The target was a putative pterin-4-alpha-carbinolamine dehydratase from Micromonosporaceae.

Its sequence: MRALFGGRAKLDYLSDALTLLNGWTREGEQIRRTLVIDDTQHAALTERVKVVADALHLRPEISRRADHTQICVGHDSTPLTEGEVLLAARIEDAYRAVAEPGDGRPN

The starting nanobody, numbered sequentially along the chain: QWQLVESGGGLVQAGGSLRLSCTASGFSVSSANVGWYRQTAGNEREWVAFILVSGLPIYADSVKGRFTISRDNAKNTVYLQMNSLKPEDTAVYYCAAKLPGMGSPSWGQGTPVTVSS

Folding the sequences together gives this model.
Amino acid sequence: MRALFGGRAKLDYLSDALTLLNGWTREGEQIRRTLVIDDTQHAALTERVKVVADALHLRPEISRRADHTQICVGHDSTPLTEGEVLLAARIEDAYRAVAEPGDGRPN
Amino acid sequence: QWQLVESGGGLVQAGGSLRLSCTASGFSVSSANVGWYRQTAGNEREWVAFILVSGLPIYADSVKGRFTISRDNAKNTVYLQMNSLKPEDTAVYYCAAKLPGMGSPSWGQGTPVTVSS
């Protein structure tokens, strides 16, 4: 039984970890986050995401359509790893920093 | 029936330490991704730290280097060691667990932490 660790069980827990972060979905071997933010927030988020992704040696794709920013991590040809989950967590940190631009301001 | 019980919260002075415990019943913590969250009044819960099924810890930037998540399988418990506490760490802390293939996460009742200056 344990000899099958490369089966669905390991891949399933990565998908489940994304539910603990909220807002991330899995499509094949890619994970996706879609945010409704303005152009200033988009530019700031893009800069922060590039920094954290570079530190993890990952290349997310960031696109902008109207007021939606989409961030995709992973490639269909490469299985997801815990690295992508870690990057998703770092992106959530970056988003929080951008979405709350007034330091010390309560929500 | 699955349950999580948090404990270890309380009042502590800034710079101090607390260790929170999250003890599971009905499932093994080694089979779940387990996370700690915190919530202040009027705000959404924010994630703090996760420990994945593999044992990999992941921390929010706000706590990295100060908090440590760990798992004791024999006691079926996940810990959050909180060091160098700051007043902004004041919150109700919740643990949550998600097993692969299961529905919604299971949540604990929360344990309040107050850090006085």
């Amino acid at each position: 039984m344990r000899a099958l660790f490369g089966g669905r069980a390991k891949l399933d827990y990565l998908s489940d970890a994304l539910t603990l972060l909220n807002g991330w979905t899995r499509e094949g071997e890619q994970i996706r986050r879609t945010l409704v933010i303005d152009d200033t927030q988009h530019a700031a988020l893009t800069e922060r995401v590039k920094v954290v992704a570079d530190a993890l040696h990952l290349r997310p794709e960031i696109s902008r359509r109207a007021d939606h920013t989409q961030i995709c991590v992973g490639h269909d040809s490469t299985p997801l790893t815990e690295g992508e989950v870690l990057l998703a967590a770092r992106i959530e940190d970056a988003y929080r920093a951008v979405a709350e631009p007034g330091d010390g301001r309560p929500n | 029936q699955w349950q999580l019980v948090e404990s270890g919260g309380g009042l502590v002075q800034a710079g101090g330490s607390l260790r929170l415990s999250c003890t599971a019943s009905g499932f093994s913590v080694s089979s779940a991704n387990v996370g700690w969250y915190r919530q202040t009044a009027g705000n959404e819960r924010e994630w703090v730290a996760f420990i994945l099924v593999s044992g990999l810890p992941i921390y929010a930037d706000s706590v990295k280097g100060r908090f440590t998540i760990s798992r004791d399988n024999a006691k079926n418990t996940v810990y959050l060691q909180m060091n160098s506490l700051k007043p902004e760490d004041t919150a109700v802390y919740y643990c949550a667990a998600k097993l692969p293939g299961m529905g919604s996460p299971s949540w604990g009742q929360g344990t309040p932490v107050t850090v006085s200056s």

Every effect on binding described here, like every structure, was computed rather than measured.

The first design made the edit Phe50Trp in the binder's CDR2, where phenylalanine rested against the target's helical Leu20 and Leu21. It was predicted to destabilize the complex severely. No reliable binding arrangement emerged, perhaps because the larger ring could not fit so close to the helix.

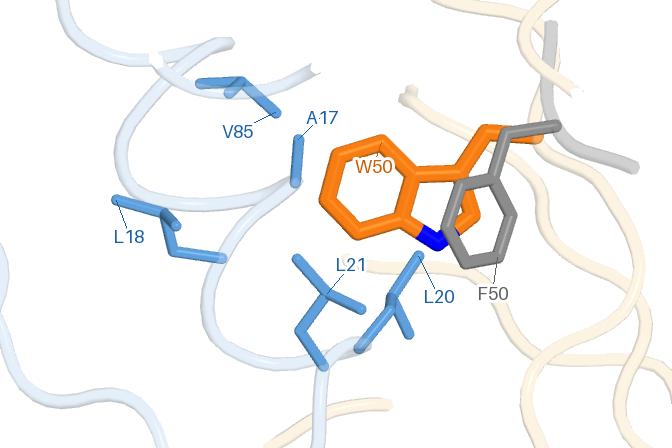
Phe50Trp, with the old side chain in gray, the new one in orange, and target residues including Leu20 and Leu21 in blue. Throughout, dashed lines are the polar contacts of just the one model drawn; only those that persist from model to model count as bonds in the text.

Again from the starting sequence, the next design combined Phe50Tyr, Leu52Asn, Pro100Leu and Pro105Ile. On the target, Phe50 had touched Leu20 and Leu21, Leu52 had met Tyr13 and Glu82, and the CDR3 prolines had lain against Tyr13 and Leu20, respectively. The combination was expected to hurt badly. The binder could not be placed with confidence, and no single edit could be blamed.

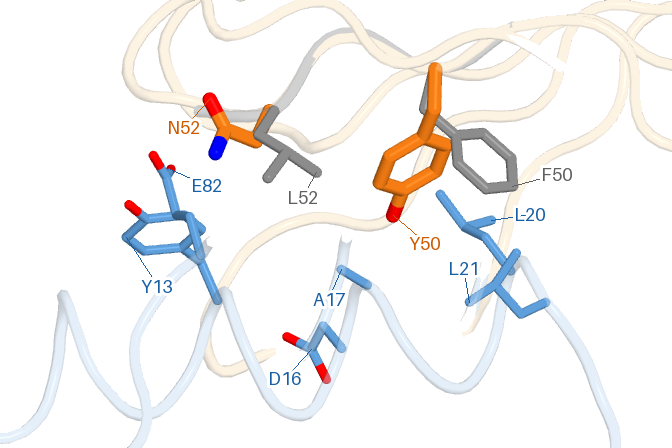
Phe50Tyr and Leu52Asn, overlaid on the parent's pose, near target Tyr13, Leu20, Leu21 and Glu82.

Phe50Gln and Pro100Gly then replaced the ring beside the target's Leu20 and Leu21 and the proline beside its Tyr13. Together they were predicted to boost binding, and this design became the parent. Gln50 touched target Ala17 and Leu20 and hydrogen-bonded to the Ala17 backbone, while the backbone of Gly100 bonded to target Asp16. A slim amide probably suited a spot offering both nonpolar surface and a polar backbone, and glycine may have let the loop adjust.

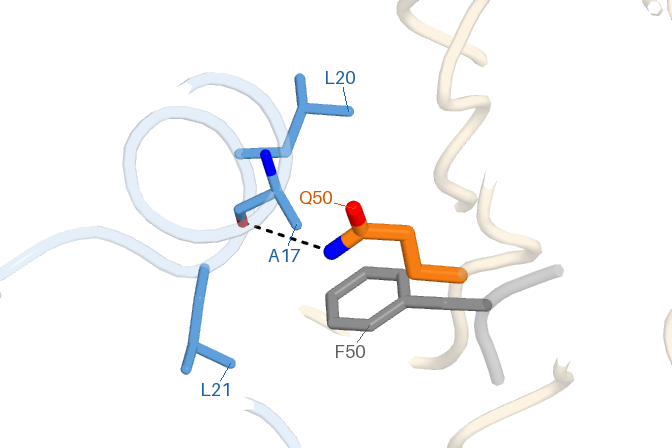
Phe50Gln with target Ala17, Leu20 and Leu21.

On this parent, Ser54Gly removed a CDR2 hydroxyl that hydrogen-bonded to the target's Glu82. The edit was predicted to diminish binding sharply. Glycine hardly reached the glutamate, suggesting that the bond between hydroxyl and carboxylate helped to anchor the loop.

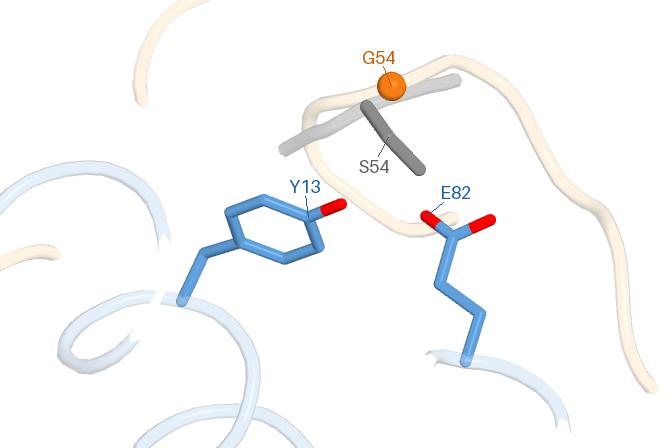
Ser54Gly with target Tyr13 and Glu82.

In CDR3, Lys98Tyr exchanged a lysine that lay along the target's Asp16 and Leu20 and formed a salt bridge with the aspartate. This was expected to hurt a great deal, and it left the binder's position uncertain. Lysine offers a flexible hydrocarbon stem with a positive tip, a combination that a neutral ring probably could not replace.

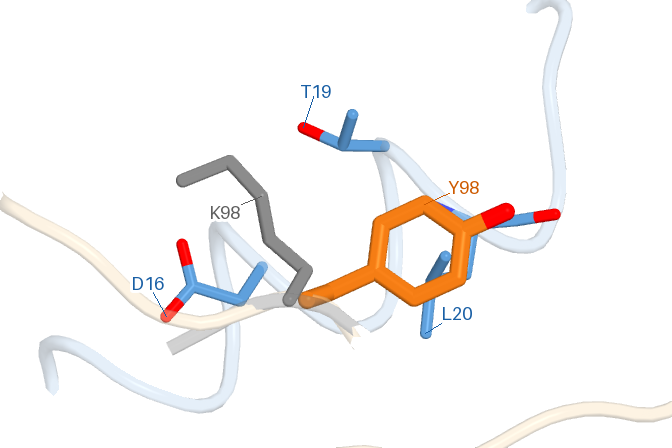
Lys98Tyr, superimposed on the parent's pose, with target Asp16, Thr19 and Leu20.

Gly35Met added a side chain in CDR1, where glycine only grazed the target's Leu20. The prediction was a strongly destabilized complex. With no dependable structure to inspect, one could only infer that there was too little room for methionine.

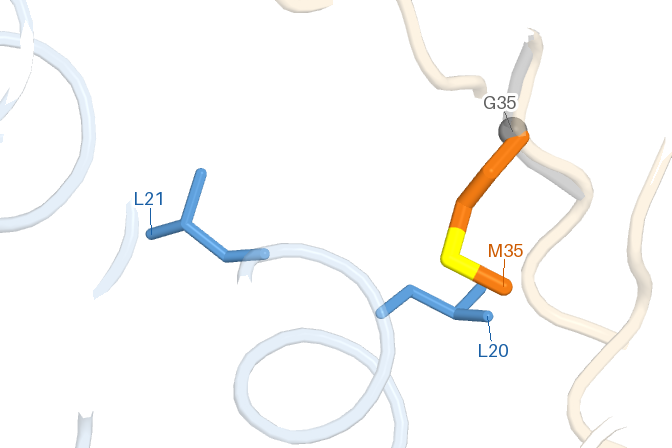
Gly35Met, laid onto the parent's pose, beside target Leu20 and Leu21.

Next came Gly100Arg, at the CDR3 glycine whose backbone bonded to the target's Asp16. It was predicted to leave binding about the same, so the parent was kept. Arginine preserved the backbone bond and reached target Asp12 to form a salt bridge. That pairing may have only just repaid the cost of restraining and dehydrating a long, charged side chain.

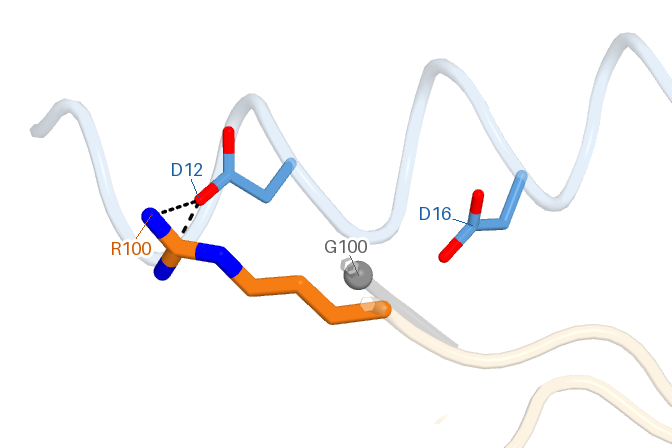
Gly100Arg with target Asp12 and Asp16.

Another design paired Val34Met with Lys98Asn. The CDR1 valine scarcely met the target's Leu20, whereas the lysine lay against it and paired with target Asp16. These edits were predicted to diminish binding greatly, and no convincing arrangement was found. Losing the positive charge was again a plausible cause, although the methionine could also have contributed.

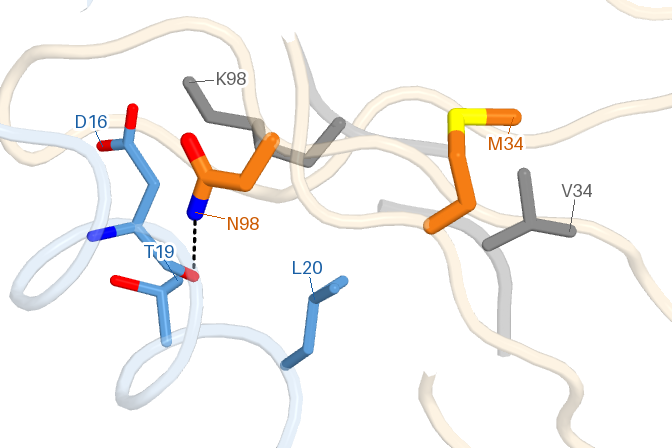
Lys98Asn and Val34Met with target Asp16, Thr19 and Leu20.

Tyr59His changed a CDR2 residue that hydrogen-bonded through its backbone to the target's Arg90. The edit was predicted to stabilize the complex and was carried forward. Histidine kept that bond, and the binder's Asp61 regained a salt bridge to Arg90 seen in the starting design. Since the new side chain made no contact of its own, the benefit was probably indirect.

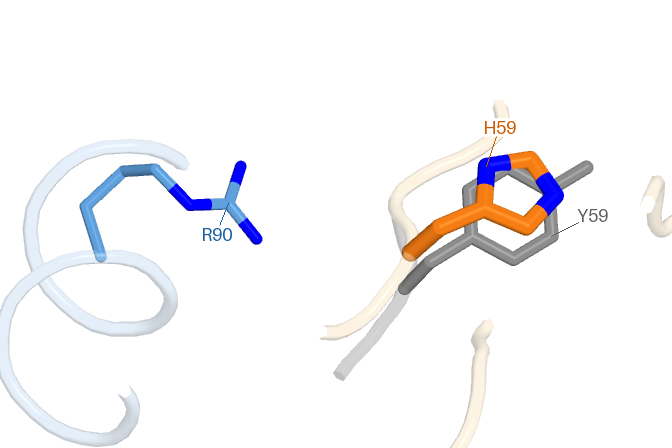
Tyr59His with target Arg90.

Ser54Gly was then tried on the new parent, in which the serine touched the target's Tyr13 as well as bonding to its Glu82. The edit was expected to hurt here too, though less drastically. Contact with Glu82 again all but vanished, supporting a role for the hydroxyl in both backgrounds.

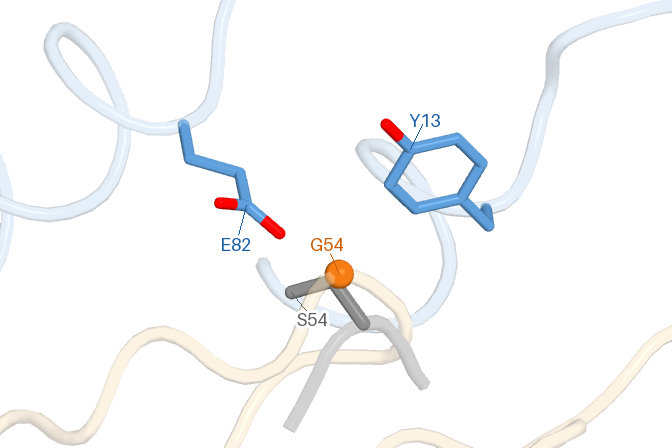
Ser54Gly beside target Tyr13 and Glu82.

Gln50Phe restored the original ring in place of the glutamine that touched target Ala17 and Leu20 and bonded to the Ala17 backbone. This was predicted to diminish binding. The ring leaned on target Leu21 instead. Elsewhere, binder Glu46 gained a salt bridge to target Arg96, but binder Asp61 lost its bridge to Arg90, and binder Pro105 left target Thr19. As a lone edit, it showed that glutamine itself was favored, plausibly for its hydrogen bond.

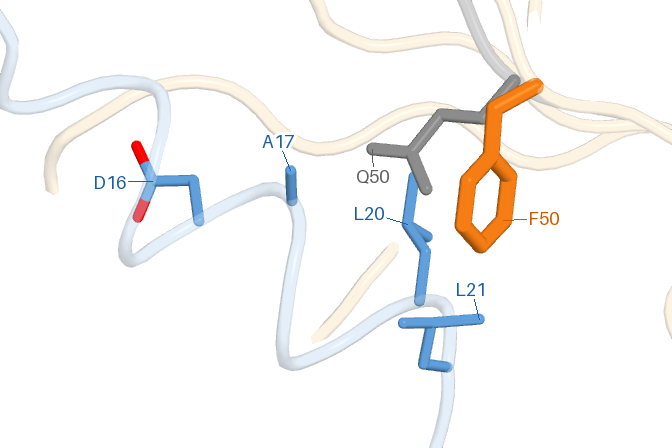
Gln50Phe with target Ala17, Leu20 and Leu21.

The following design coupled Gln50Phe, at that same site by target Ala17 and Leu20, with Val53Ile, at a CDR2 valine touching target Tyr13. The pair was predicted to destabilize the complex markedly. Phe50 now met target Leu21 and Val85, Ile53 stayed on Tyr13, and the same shifts recurred elsewhere. The contacts did not clearly explain the larger penalty.

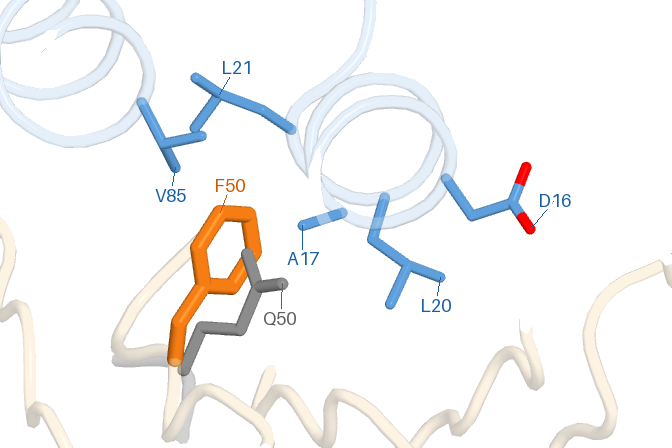
Gln50Phe with target Ala17, Leu20, Leu21 and Val85.

Gln50Phe was also combined with Val53Ser, Leu56Phe and Ser104Glu. In the parent, Gln50 held target Ala17 and Leu20, Val53 met target Tyr13, Leu56 met target Glu82, and Ser104 in CDR3 had no lasting partner. This set was expected to hurt considerably. Phe50 touched target Leu20 and Phe56 spanned target Glu82 and Leu86, while Ser53 nearly lost Tyr13 and Glu104 remained unengaged. The binder's Glu46 and Ile58 picked up target Arg96 and Val85, respectively. The added contacts apparently could not offset the losses, though the edits' shares were unresolved.

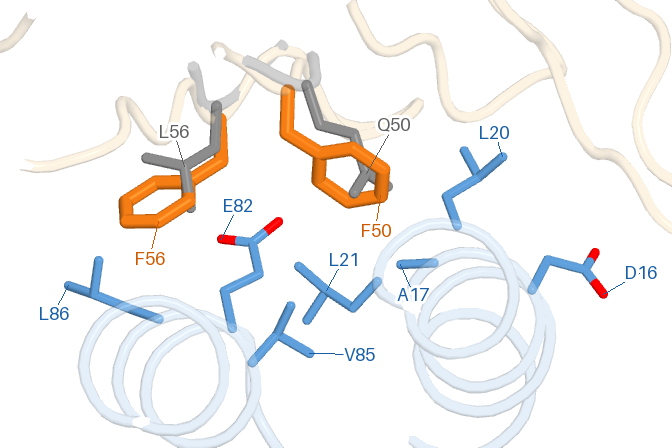
Gln50Phe and Leu56Phe with target Ala17, Leu20, Glu82 and Leu86.

Ser31Arg, Asn33Val, Lys98Tyr and Gly100Ser altered CDR1 and CDR3 together. Ser31 had no regular contact, while Asn33 touched target Tyr13 and Ala17 and bonded to the Tyr13 backbone. Lys98 paired with target Asp16 alongside Thr19 and Leu20, and the Gly100 backbone bonded to the same aspartate. Predicted binding was steeply diminished, with no trustworthy placement of the binder. Lys98Tyr had done as much alone and may have sufficed, so little could be concluded about its companions.

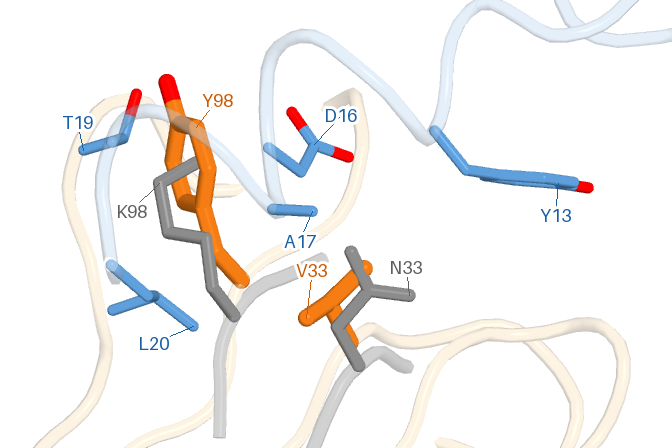
Asn33Val and Lys98Tyr with target Tyr13, Asp16, Ala17 and Leu20.

Then came His59Ala, Ala96Val, Leu99Gln and Gly100Ser. The backbones of His59 and Gly100 bonded to target Arg90 and Asp16, respectively, while in CDR3 Ala96 merely brushed target Leu20 and Leu99 brushed Asp16. These edits were expected to help, and the design became the parent.

Ala59 retained its backbone bond, Val96 settled against Leu20, and Gln99 stayed marginal. Ser100 kept the backbone bond too, added hydrogen bonds to target Asp16 and the Asp12 backbone, and touched target Leu11. In the binder's framework, Tyr37 gained a bond to the target's Leu21 backbone and Glu46 a salt bridge to its Arg96, although binder Asn33 lost its packing against Tyr13. Valine's extra bulk and serine's hydroxyl were plausible contributors, but neither was tested alone.

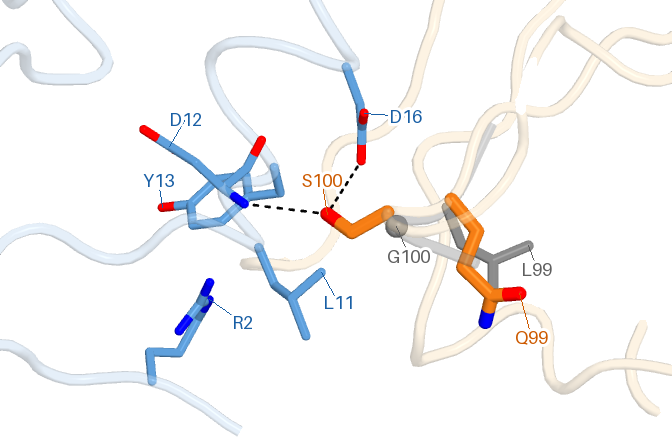
Gly100Ser and Leu99Gln with target Leu11, Asp12, Tyr13 and Asp16.

From there, Gln50Met and Pro105Glu replaced the glutamine at target Ala17 and Leu20 and the proline resting on target Thr19 and Leu20. They were predicted to destabilize the complex substantially. Methionine touched target Leu20 and Leu21 but lacked the bond to Ala17, and glutamate only skimmed Thr19. The binder's Tyr37, Leu52 and Lys98 also lost contacts with Leu21, Ala17 and Thr19, respectively. Removing the amide, placing a charge near a nonpolar patch, or both could have been responsible.

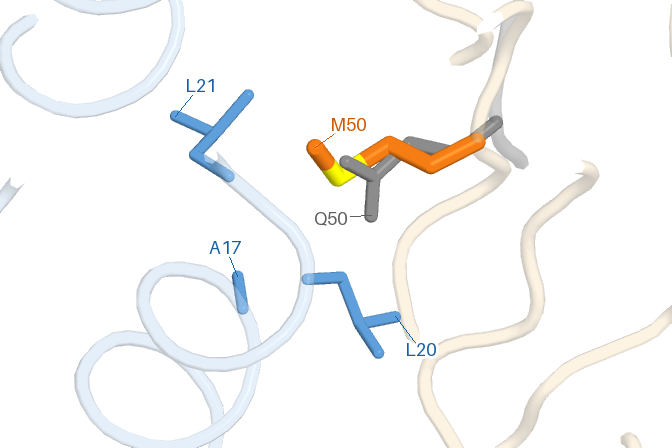
Gln50Met with target Ala17, Leu20 and Leu21.

Leu52Val shortened a CDR2 side chain that lay among the target's Tyr13, Ala17 and Glu82. The edit was expected to hurt. Valine held on to Tyr13 alone, although binder Asn33 gained contact with target Asp16. Leucine's length was probably needed to reach both helical stretches.

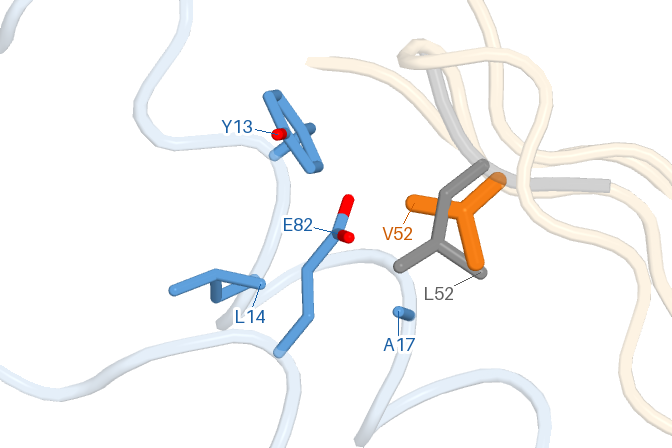
Leu52Val with target Tyr13, Leu14, Ala17 and Glu82.

The best design overall was therefore the parent carrying Phe50Gln, Tyr59Ala, Ala96Val, Leu99Gln and Pro100Ser relative to the start. Its interface was modelled with confidence, and together these edits were predicted to boost binding greatly.

Its sequence: QWQLVESGGGLVQAGGSLRLSCTASGFSVSSANVGWYRQTAGNEREWVAQILVSGLPIAADSVKGRFTISRDNAKNTVYLQMNSLKPEDTAVYYCVAKQSGMGSPSWGQGTPVTVSS

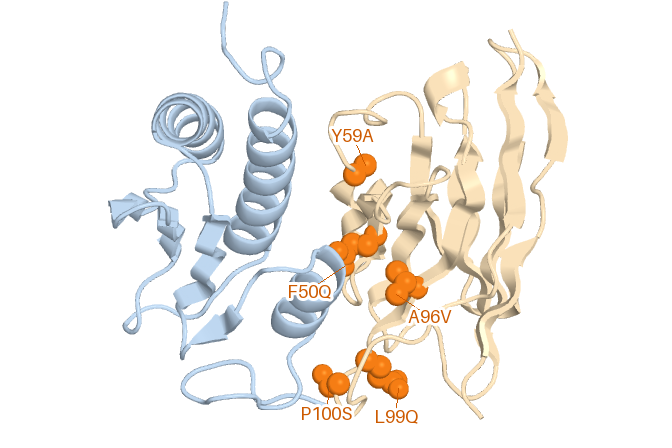
The whole final complex, with the target in pale blue, the binder in pale orange, and side chains that differ from the start as orange spheres.

The predictions favored a binder that covered the target's helical face from Tyr13 to Leu21 with close packing and well-placed polar groups. The clearest preferences in the binder were glutamine at 50 for the target's Ala17 backbone, lysine at 98 for its Asp16, serine at 54 for its Glu82, and leucine at 52 to span its Tyr13, Ala17 and Glu82. Valine at 96 and proline at 105 against target Leu20, and serine at 100 beside target Asp16, had support only from combined edits. Binder position 59 worked through its backbone and did not seem to need a ring, while the framework's Tyr37, Glu46, Trp47 and Asp61 extended the modelled interface.

The predictions argued against aromatic rings at binder position 50, a long side chain at 35, losing the positive charge at 98, and trimming 52 or 54. An added salt bridge or a broader nonpolar contact did not by itself ensure better predicted binding.